The target is a DUF5655 domain-containing protein from unclassified Chloroflexota, possibly a single domain of it.

Target sequence: MEQLDPVILRITKSQIAFYHRRAFAWAWIPSRYLPRATAPLVLSLSLHRRDPSTRWKEIVEPAAGHFMHHLELFSVDQLDVQLLGWLQEAFILAG

Starting nanobody (both chains are numbered sequentially, with no antibody scheme): DVQLQASGGGSVQAGGSLRLSCVASQNISDFALLGWYRQVPGSQRERVALILGDRALYAGSVEGRFTISRDNAKNSIYLQMNNLKPEDSAVYYCRALSERDYWGQGTQVTVSS

Predicted starting complex, target first:
Amino acid sequence: MEQLDPVILRITKSQIAFYHRRAFAWAWIPSRYLPRATAPLVLSLSLHRRDPSTRWKEIVEPAAGHFMHHLELFSVDQLDVQLLGWLQEAFILAG
Amino acid sequence: DVQLQASGGGSVQAGGSLRLSCVASQNISDFALLGWYRQVPGSQRERVALILGDRALYAGSVEGRFTISRDNAKNSIYLQMNNLKPEDSAVYYCRALSERDYWGQGTQVTVSS
């Protein structure tokens, strides 16, 4: 399975951005922002659609036509083919 | 250019422990992802443990038994492996990823029953 190329990871103060021409996904620590959060990380990615999967913790539309999908991460096992497909879709939309 | 040198592998009986080390030739504090992966011949390389920022994530098969850590002063990434099982036998590779993607050369872990 090939990596998404060219993907750049950048550390900011509170998160890791997945970057292709612009940021398209983020890994962040929910306990720094949400008082009752228990997941060690949240992965967030932007799609131009609302995905119907039940895996998403929350989907919000911060700008018209841009849907931020949030997934709580507890294990590397969650980084599966389905999630890679969503990341690939977000990657393409960013380019 | 960053080079990663993995070590600490060996042979151990089931229930035993090993500590893997990965020394980087340069500062590791700038890498967004640090990790350990493993591969058995004929299979794809699988994720074992990752540090993303300052949070660790594990494969379910190693949760509670393995601990990933880093020491930025020593430019090192570690994997403490406890209660080892024969299915943990593999070549273990360290990885450092940010704007560039670097892999260690691998270190063999063999767990006998």

All structures and binding effects below are computed estimates, which only experiments could confirm.

## Mutant 1: L57G

The nanobody's L57, in CDR2, lies against target P40, L41, L73 and F74. Replacing it with glycine is predicted to diminish binding sharply, and the starting design remains the current lead. The mutant cannot be placed reliably on the target. Glycine leaves no side chain to cover this hydrophobic patch and makes the backbone more flexible, both plausible costs.

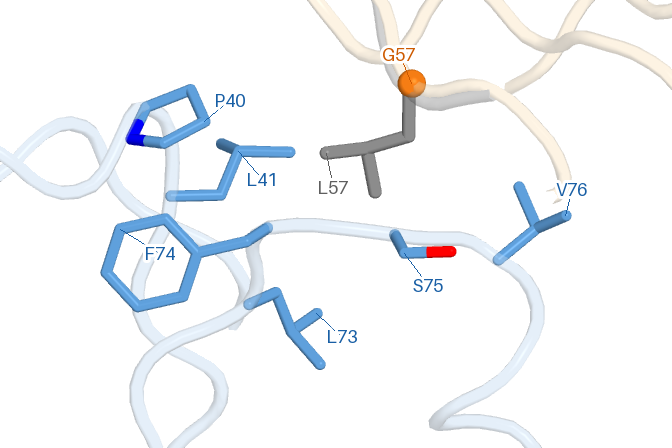
L57G overlaid on the starting pose near target P40, L41, L73 and F74, with the old side chain gray, the new residue orange and the target blue. The close-ups each come from a single predicted structure, whose polar contacts are dashed; the text follows the consensus of the predictions, so the two can differ.

## Mutant 2: L52W

L52, also in CDR2, contacts the target's strand residues I16 and L41. With tryptophan here, predicted binding is greatly diminished, so the leucine stays. No dependable complex emerges. Tryptophan is hydrophobic too, but its broad, rigid ring probably cannot fit the space that leucine fills.

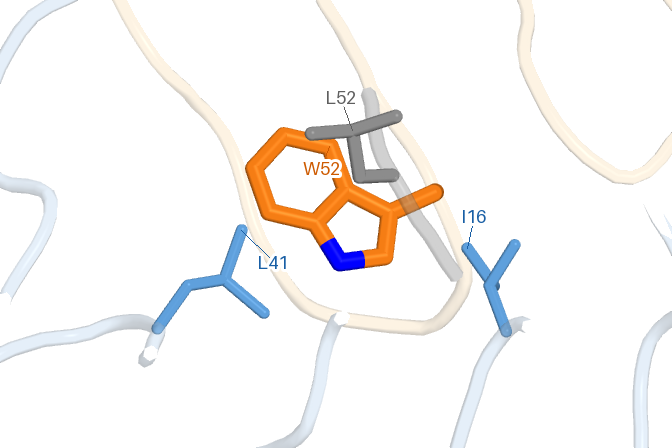
L52W overlaid on the starting pose beside target I16 and L41.

## Mutant 3: R55A

In CDR2, R55 rests on target I29, P40 and L41, with its positive charge close to that of target R32. The mutation to alanine is predicted to boost binding, and this mutant becomes the current lead.

A55 still touches I29 and L41, and the nanobody's L57 adds a contact with target S75. The gain comes even though CDR3 loses its packing on target I8 and L9 and a backbone hydrogen bond to L9. Relief of the repulsion with R32 is the likely reason, with alanine's methyl group preserving some hydrophobic contact.

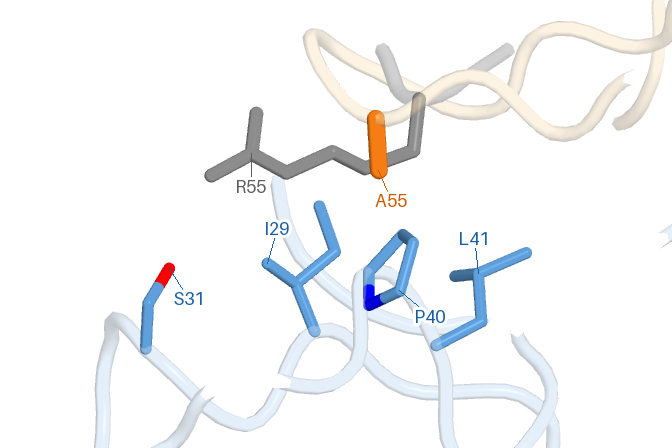
R55A with target I29, S31, P40 and L41.

## Mutant 4: E99L

E99, in CDR3, only grazes target L9 in the current lead. Leucine in its place is predicted to diminish binding and is not kept. L99 merely brushes target I8, while in CDR2, D54 gains packing on target R32 and L57 loses its contact with S75. The new hydrophobic side chain apparently finds little to bury itself against, though these small shifts do not clearly explain the decline.

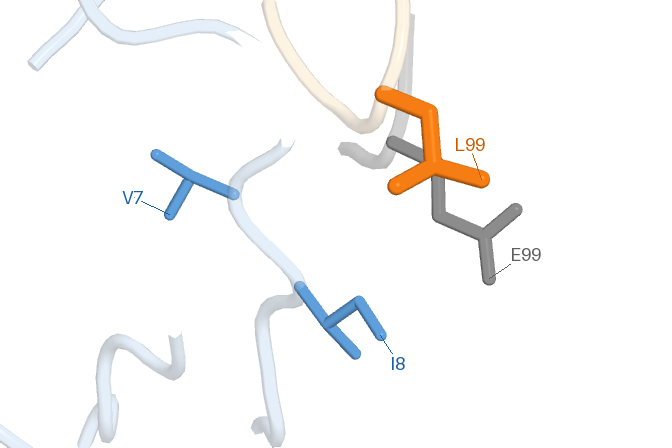
E99L near target V7 and I8.

## Mutant 5: A59W

A59, at the end of CDR2, lightly touches target S75, V76 and D77. A steep drop in predicted binding follows the change to tryptophan, and the alanine is retained. The mutant's position on the target is uncertain. In the current lead, the flanking Y58 and G60 hydrogen-bond through their backbones to this same target stretch, so a bulky ring between them may force the chains apart.

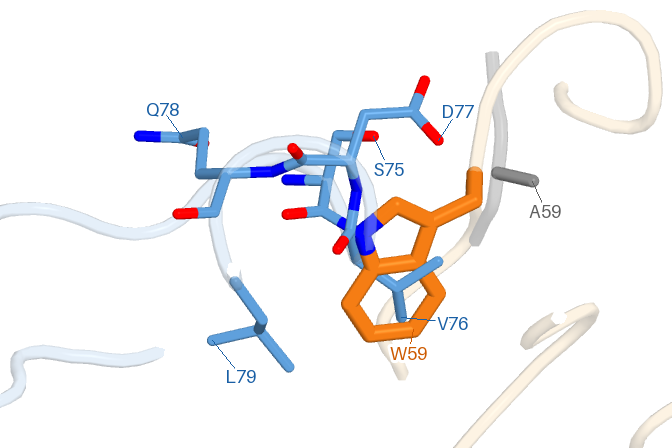
A59W overlaid on the current lead's pose along target S75 to L79.

## Mutant 6: L52V/A55Y/Y58M

All of these mutations fall in CDR2. L52 contacts target I16 and L41, A55 contacts I29 and L41, and Y58 makes backbone hydrogen bonds to S75 and V76. Together the changes are predicted to diminish binding, and none is carried forward.

V52 keeps L41 but no longer reaches I16. Y55 spreads over target I29, T38, P40 and L41, and M58 preserves the backbone bonds. Elsewhere, the nanobody's L57 loses target P40 and its L97 regains target L9. The shorter valine or crowding by tyrosine could be responsible, but their effects cannot be separated.

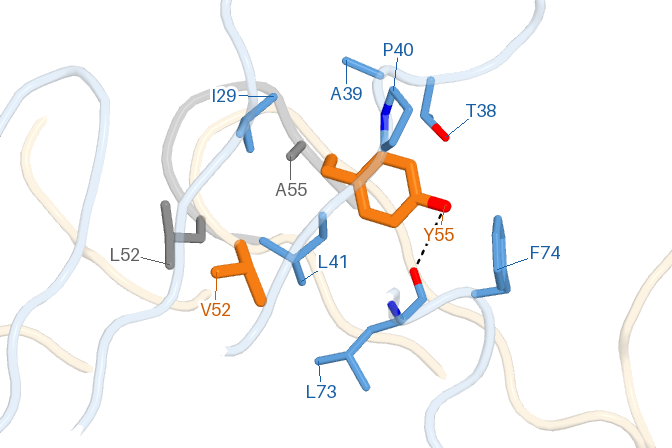
A55Y and L52V among target I29, T38, P40, L41 and L73.

## Mutant 7: L52D

The nanobody's L52, seated against target I16 and L41, now becomes aspartate. This is predicted to diminish binding severely, leaving the current lead in place. The model finds no convincing bound arrangement. Burying a carboxylate among hydrocarbon side chains strips away its water without offering a partner in return. Taken with L52W, this suggests that the site selects for both size and hydrophobicity.

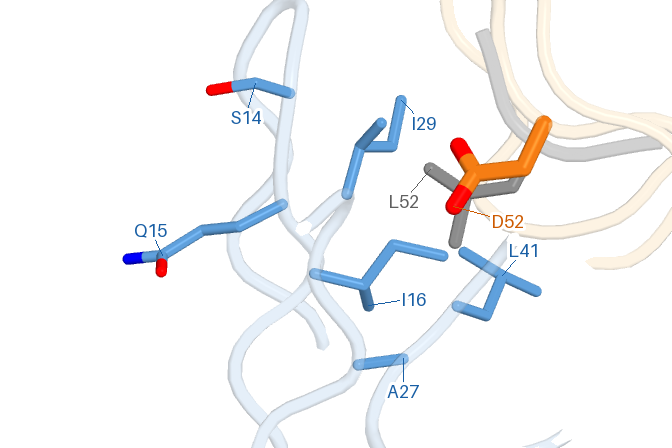
L52D overlaid on the current lead's pose near target I16, A27, I29 and L41.

## Mutant 8: L57Y

In the current lead, L57 sits against target P40, L41, L73, F74 and S75. Tyrosine is predicted to diminish binding heavily and is dropped. No well-defined pose is obtained. Since glycine also fares poorly, the patch seems to need a side chain of intermediate size, and tyrosine's longer ring and hydroxyl may not fit.

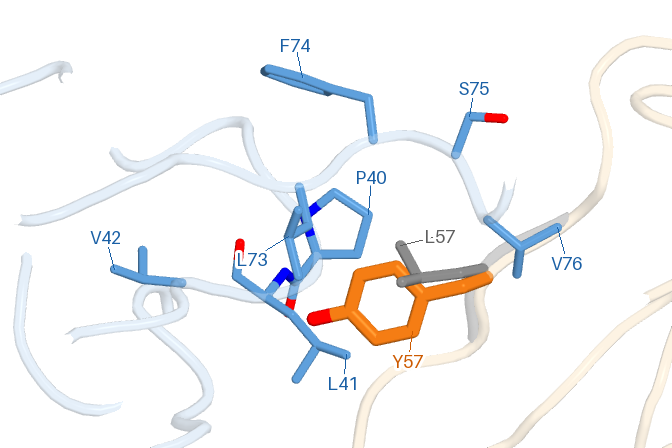
L57Y overlaid on the current lead's pose near target P40, L41, L73, F74 and S75.

## Mutant 9: G53D/D54V/E99M

In CDR2, G53 skims target K13 and D54 forms a salt bridge with target R32, while E99 in CDR3 just reaches target L9. Predicted binding is essentially unchanged by the combination, so the current lead stands.

D53 takes over the salt bridge to R32, V54 makes no lasting contact, and M99 grazes target I8 and L9. The nanobody's L97 also regains L9. Moving the acid along by a residue may simply replace what is lost, although opposing effects could be cancelling out.

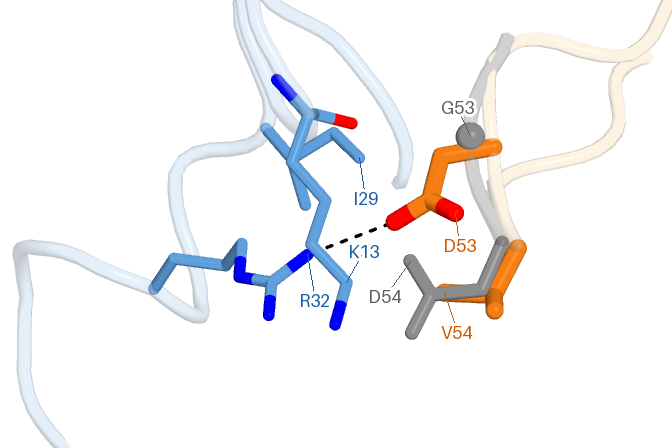
G53D and D54V with target K13, I29 and R32.

## Mutant 10: G53L

The nanobody's G53 has no side chain and only a glancing contact with target K13. Leucine here is predicted to boost binding, giving a new current lead that carries R55A/G53L.

L53 settles against target Q15, I16 and I29, while the nanobody's L57 gives up L41 and S75. The leucine probably covers nonpolar surface that glycine leaves open, extending the hydrophobic contact made by L52 and A55. Aspartate at this position, in mutant 9, pairs with R32 instead and does not make this packing.

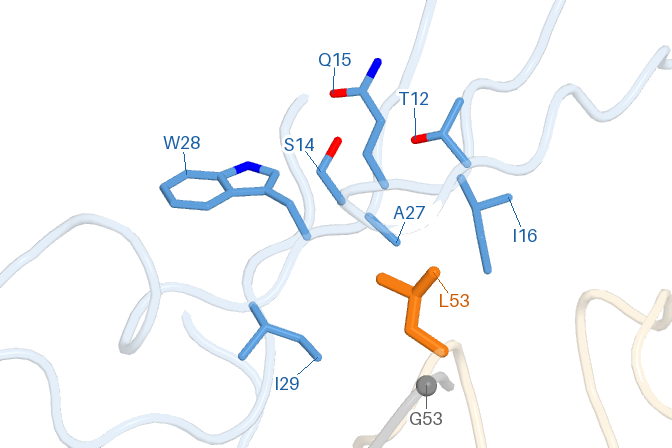
G53L beside target Q15, I16, A27, W28 and I29.

## Mutant 11: D30N

D30, in CDR1, makes marginal contact with target I11. Asparagine leaves predicted binding about where it was, and the mutant is not adopted. N30 touches I11 just as faintly, suggesting that the charge matters little at this edge of the interface.

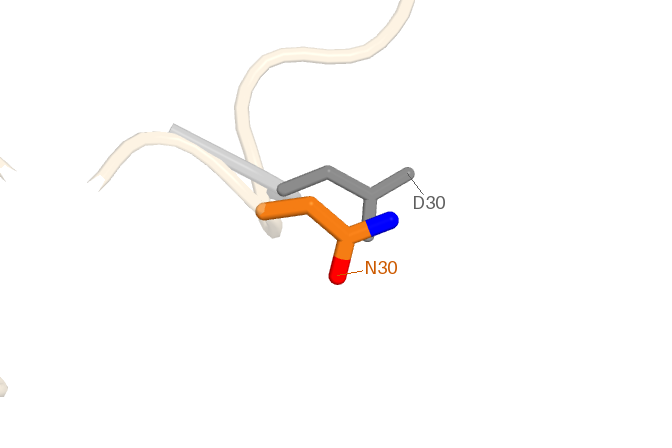
D30N, with no target residue close enough to draw.

## Mutant 12: D30N/E99N/D101S

In the current lead, D30 brushes target I11, while in CDR3, E99 brushes target I8 and D101 has no persistent contact. Replacing these acids with neutral polar residues is predicted to boost binding. The mutant becomes the current lead, with all its mutations carried forward.

N30 still grazes I11, and neither N99 nor S101 holds a contact, so direct interactions do not explain the gain. D30N alone has little effect, which points tentatively to CDR3. Loss of charge at position 99 is not a sufficient explanation either, given the decline with E99L.

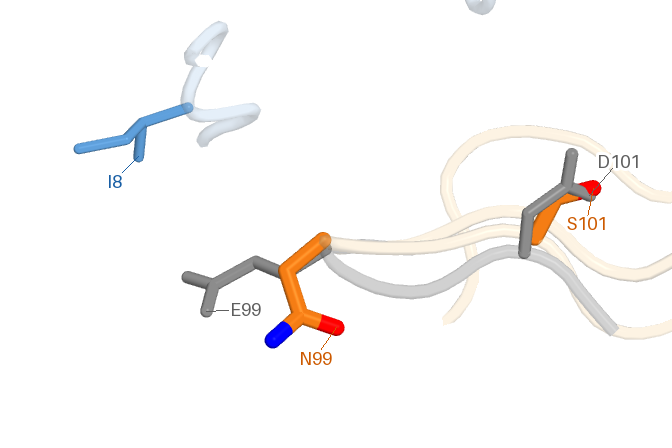
E99N and D101S near target I8.

## Mutant 13: S101D

This mutation restores aspartate at nanobody position 101, where serine has no stable target contact. No appreciable change in binding is predicted, and S101 stays. D101 likewise holds no contact, though the nanobody's L97 loses target L9. With positions 30 and 101 each making little difference, E99N is the likeliest source of the preceding gain, perhaps through loop conformation. It is not tested alone, so a joint effect remains possible.

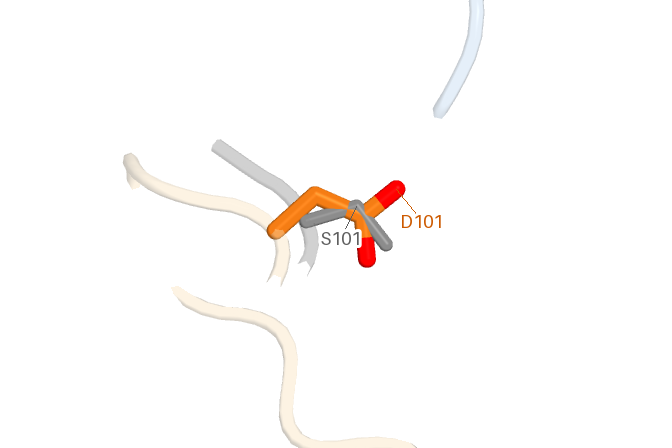
S101D, with no target residue within drawing range.

## Mutant 14: D54T

The nanobody's D54 pairs with target R32 in a salt bridge. With threonine, predicted binding holds roughly steady, and the current lead keeps its aspartate. T54 only skims I29 and R32, and the neighboring A55 loses target I29. The salt bridge thus appears dispensable, perhaps because water competes well for both charges.

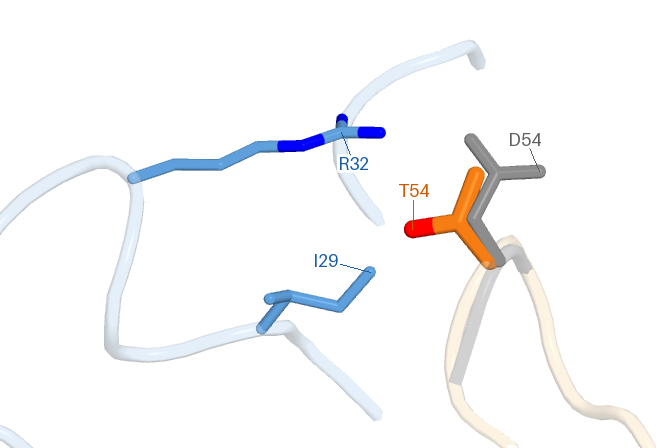
D54T next to target I29 and R32.

## Mutant 15: F31V/A32F/R95K

In CDR1, F31 lightly touches target I11 and A32 nestles against L9, I11 and I16. R95, in CDR3, grazes target E2. The combined mutations are predicted to diminish binding substantially and are discarded.

V31 loses steady contact and K95 still grazes E2. F32 keeps L9 and I16 but trades I11 for F18. The nanobody's L53 gains target S14, while A55 loses I29 and L97 loses L9. A large ring replacing a snug alanine may shift the interface, but removing F31 could also unsettle CDR1, and no mutation is isolated here.

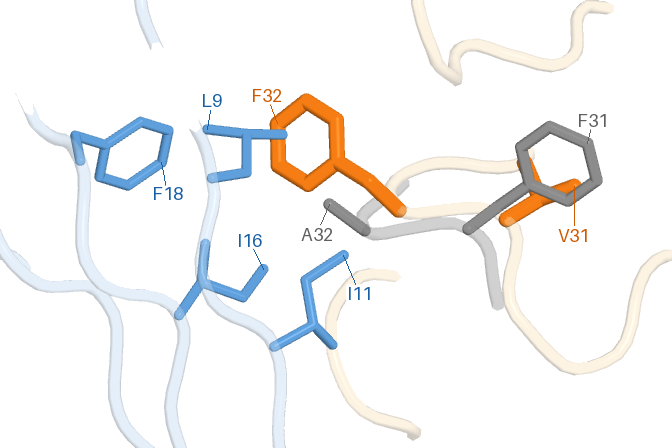
A32F and F31V with target L9, I11, I16 and F18.

## Mutant 16: L57Y

This mutation now goes into a lead whose L57 contacts target P40, L73 and F74. Predicted binding is again strongly diminished, and leucine remains. As in mutant 8, no reliable pose results. The repeat suggests that tyrosine's poor fit is local and is not relieved by the intervening mutations.

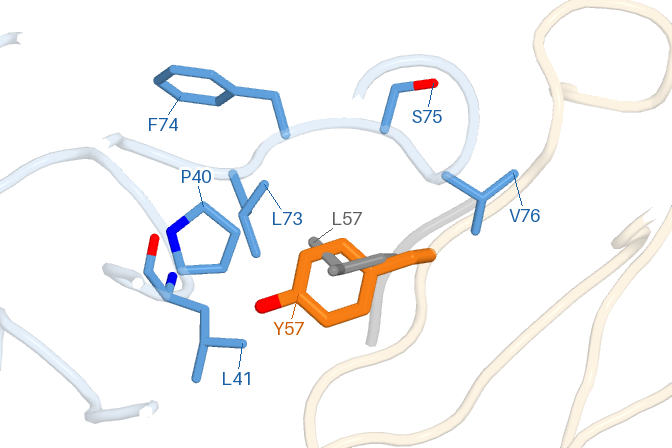
L57Y overlaid on the current lead's pose by target P40, L73, F74 and V76.

## Mutant 17: S29D

S29, in CDR1, has no sustained contact with the target. Aspartate is predicted to make little difference to binding and is not taken up. D29 also stays clear of the target, so its charge probably meets only solvent.

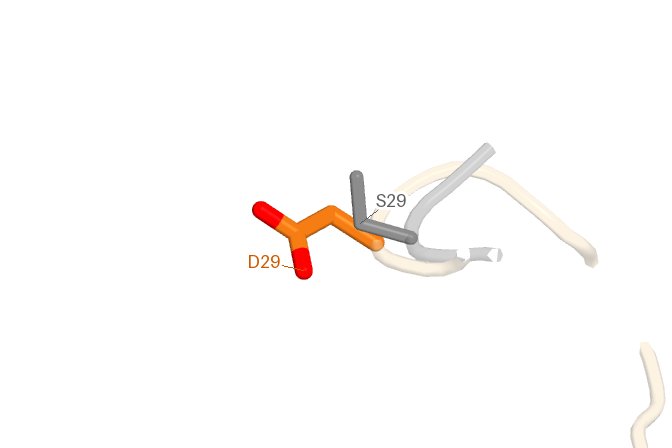
S29D, with no target residue near enough to show.

## Final design and target preferences

The best design is mutant 12, which carries D30N/G53L/R55A/E99N/D101S. Its predicted binding is far better than that of the starting nanobody, and its modelled interface is moderately confident.

Final sequence: DVQLQASGGGSVQAGGSLRLSCVASQNISNFALLGWYRQVPGSQRERVALILLDAALYAGSVEGRFTISRDNAKNSIYLQMNNLKPEDSAVYYCRALSNRSYWGQGTQVTVSS

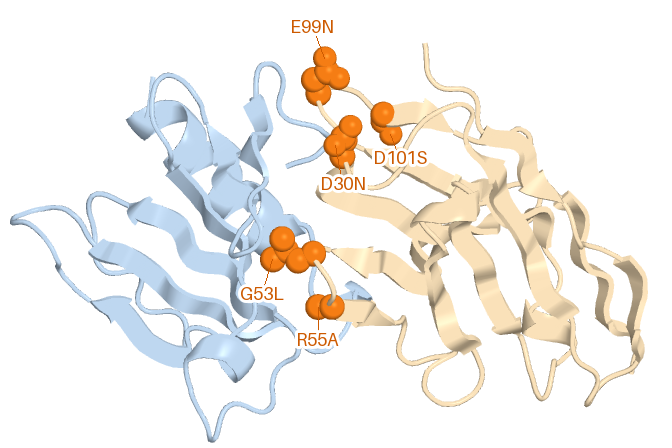
The final complex, with the target pale blue, the nanobody pale orange and the side chains that differ from the start as orange spheres.

The predictions favor a CDR2 that covers the target's hydrophobic surface with aliphatic side chains of the right size. Leucine suits position 52 against target I16 and L41, position 53 against Q15, I16, W28 and I29, and position 57 against P40, L73 and F74. A small, neutral alanine suits position 55, over I29, P40 and L41.

Around this core, the nanobody's A32 meets target L9, I11 and I16, and its L97 meets E2 and L9. Framework residues R47 and L50 lie on target V76, with R47 also packing on and hydrogen-bonding to L79. The backbone of Y58 and G60 binds target S75 to D77, and the small A59 between them seems worth keeping. Asparagine is tentatively preferred at position 99, while positions 29, 30, 54 and 101 tolerate the polar swaps tried.

The predictions argue against large aromatic residues at nanobody positions 52, 57 and 59, and possibly 32. They also disfavor an acid at 52, glycine at 57, leucine at 99 and a positive charge at 55 beside target R32.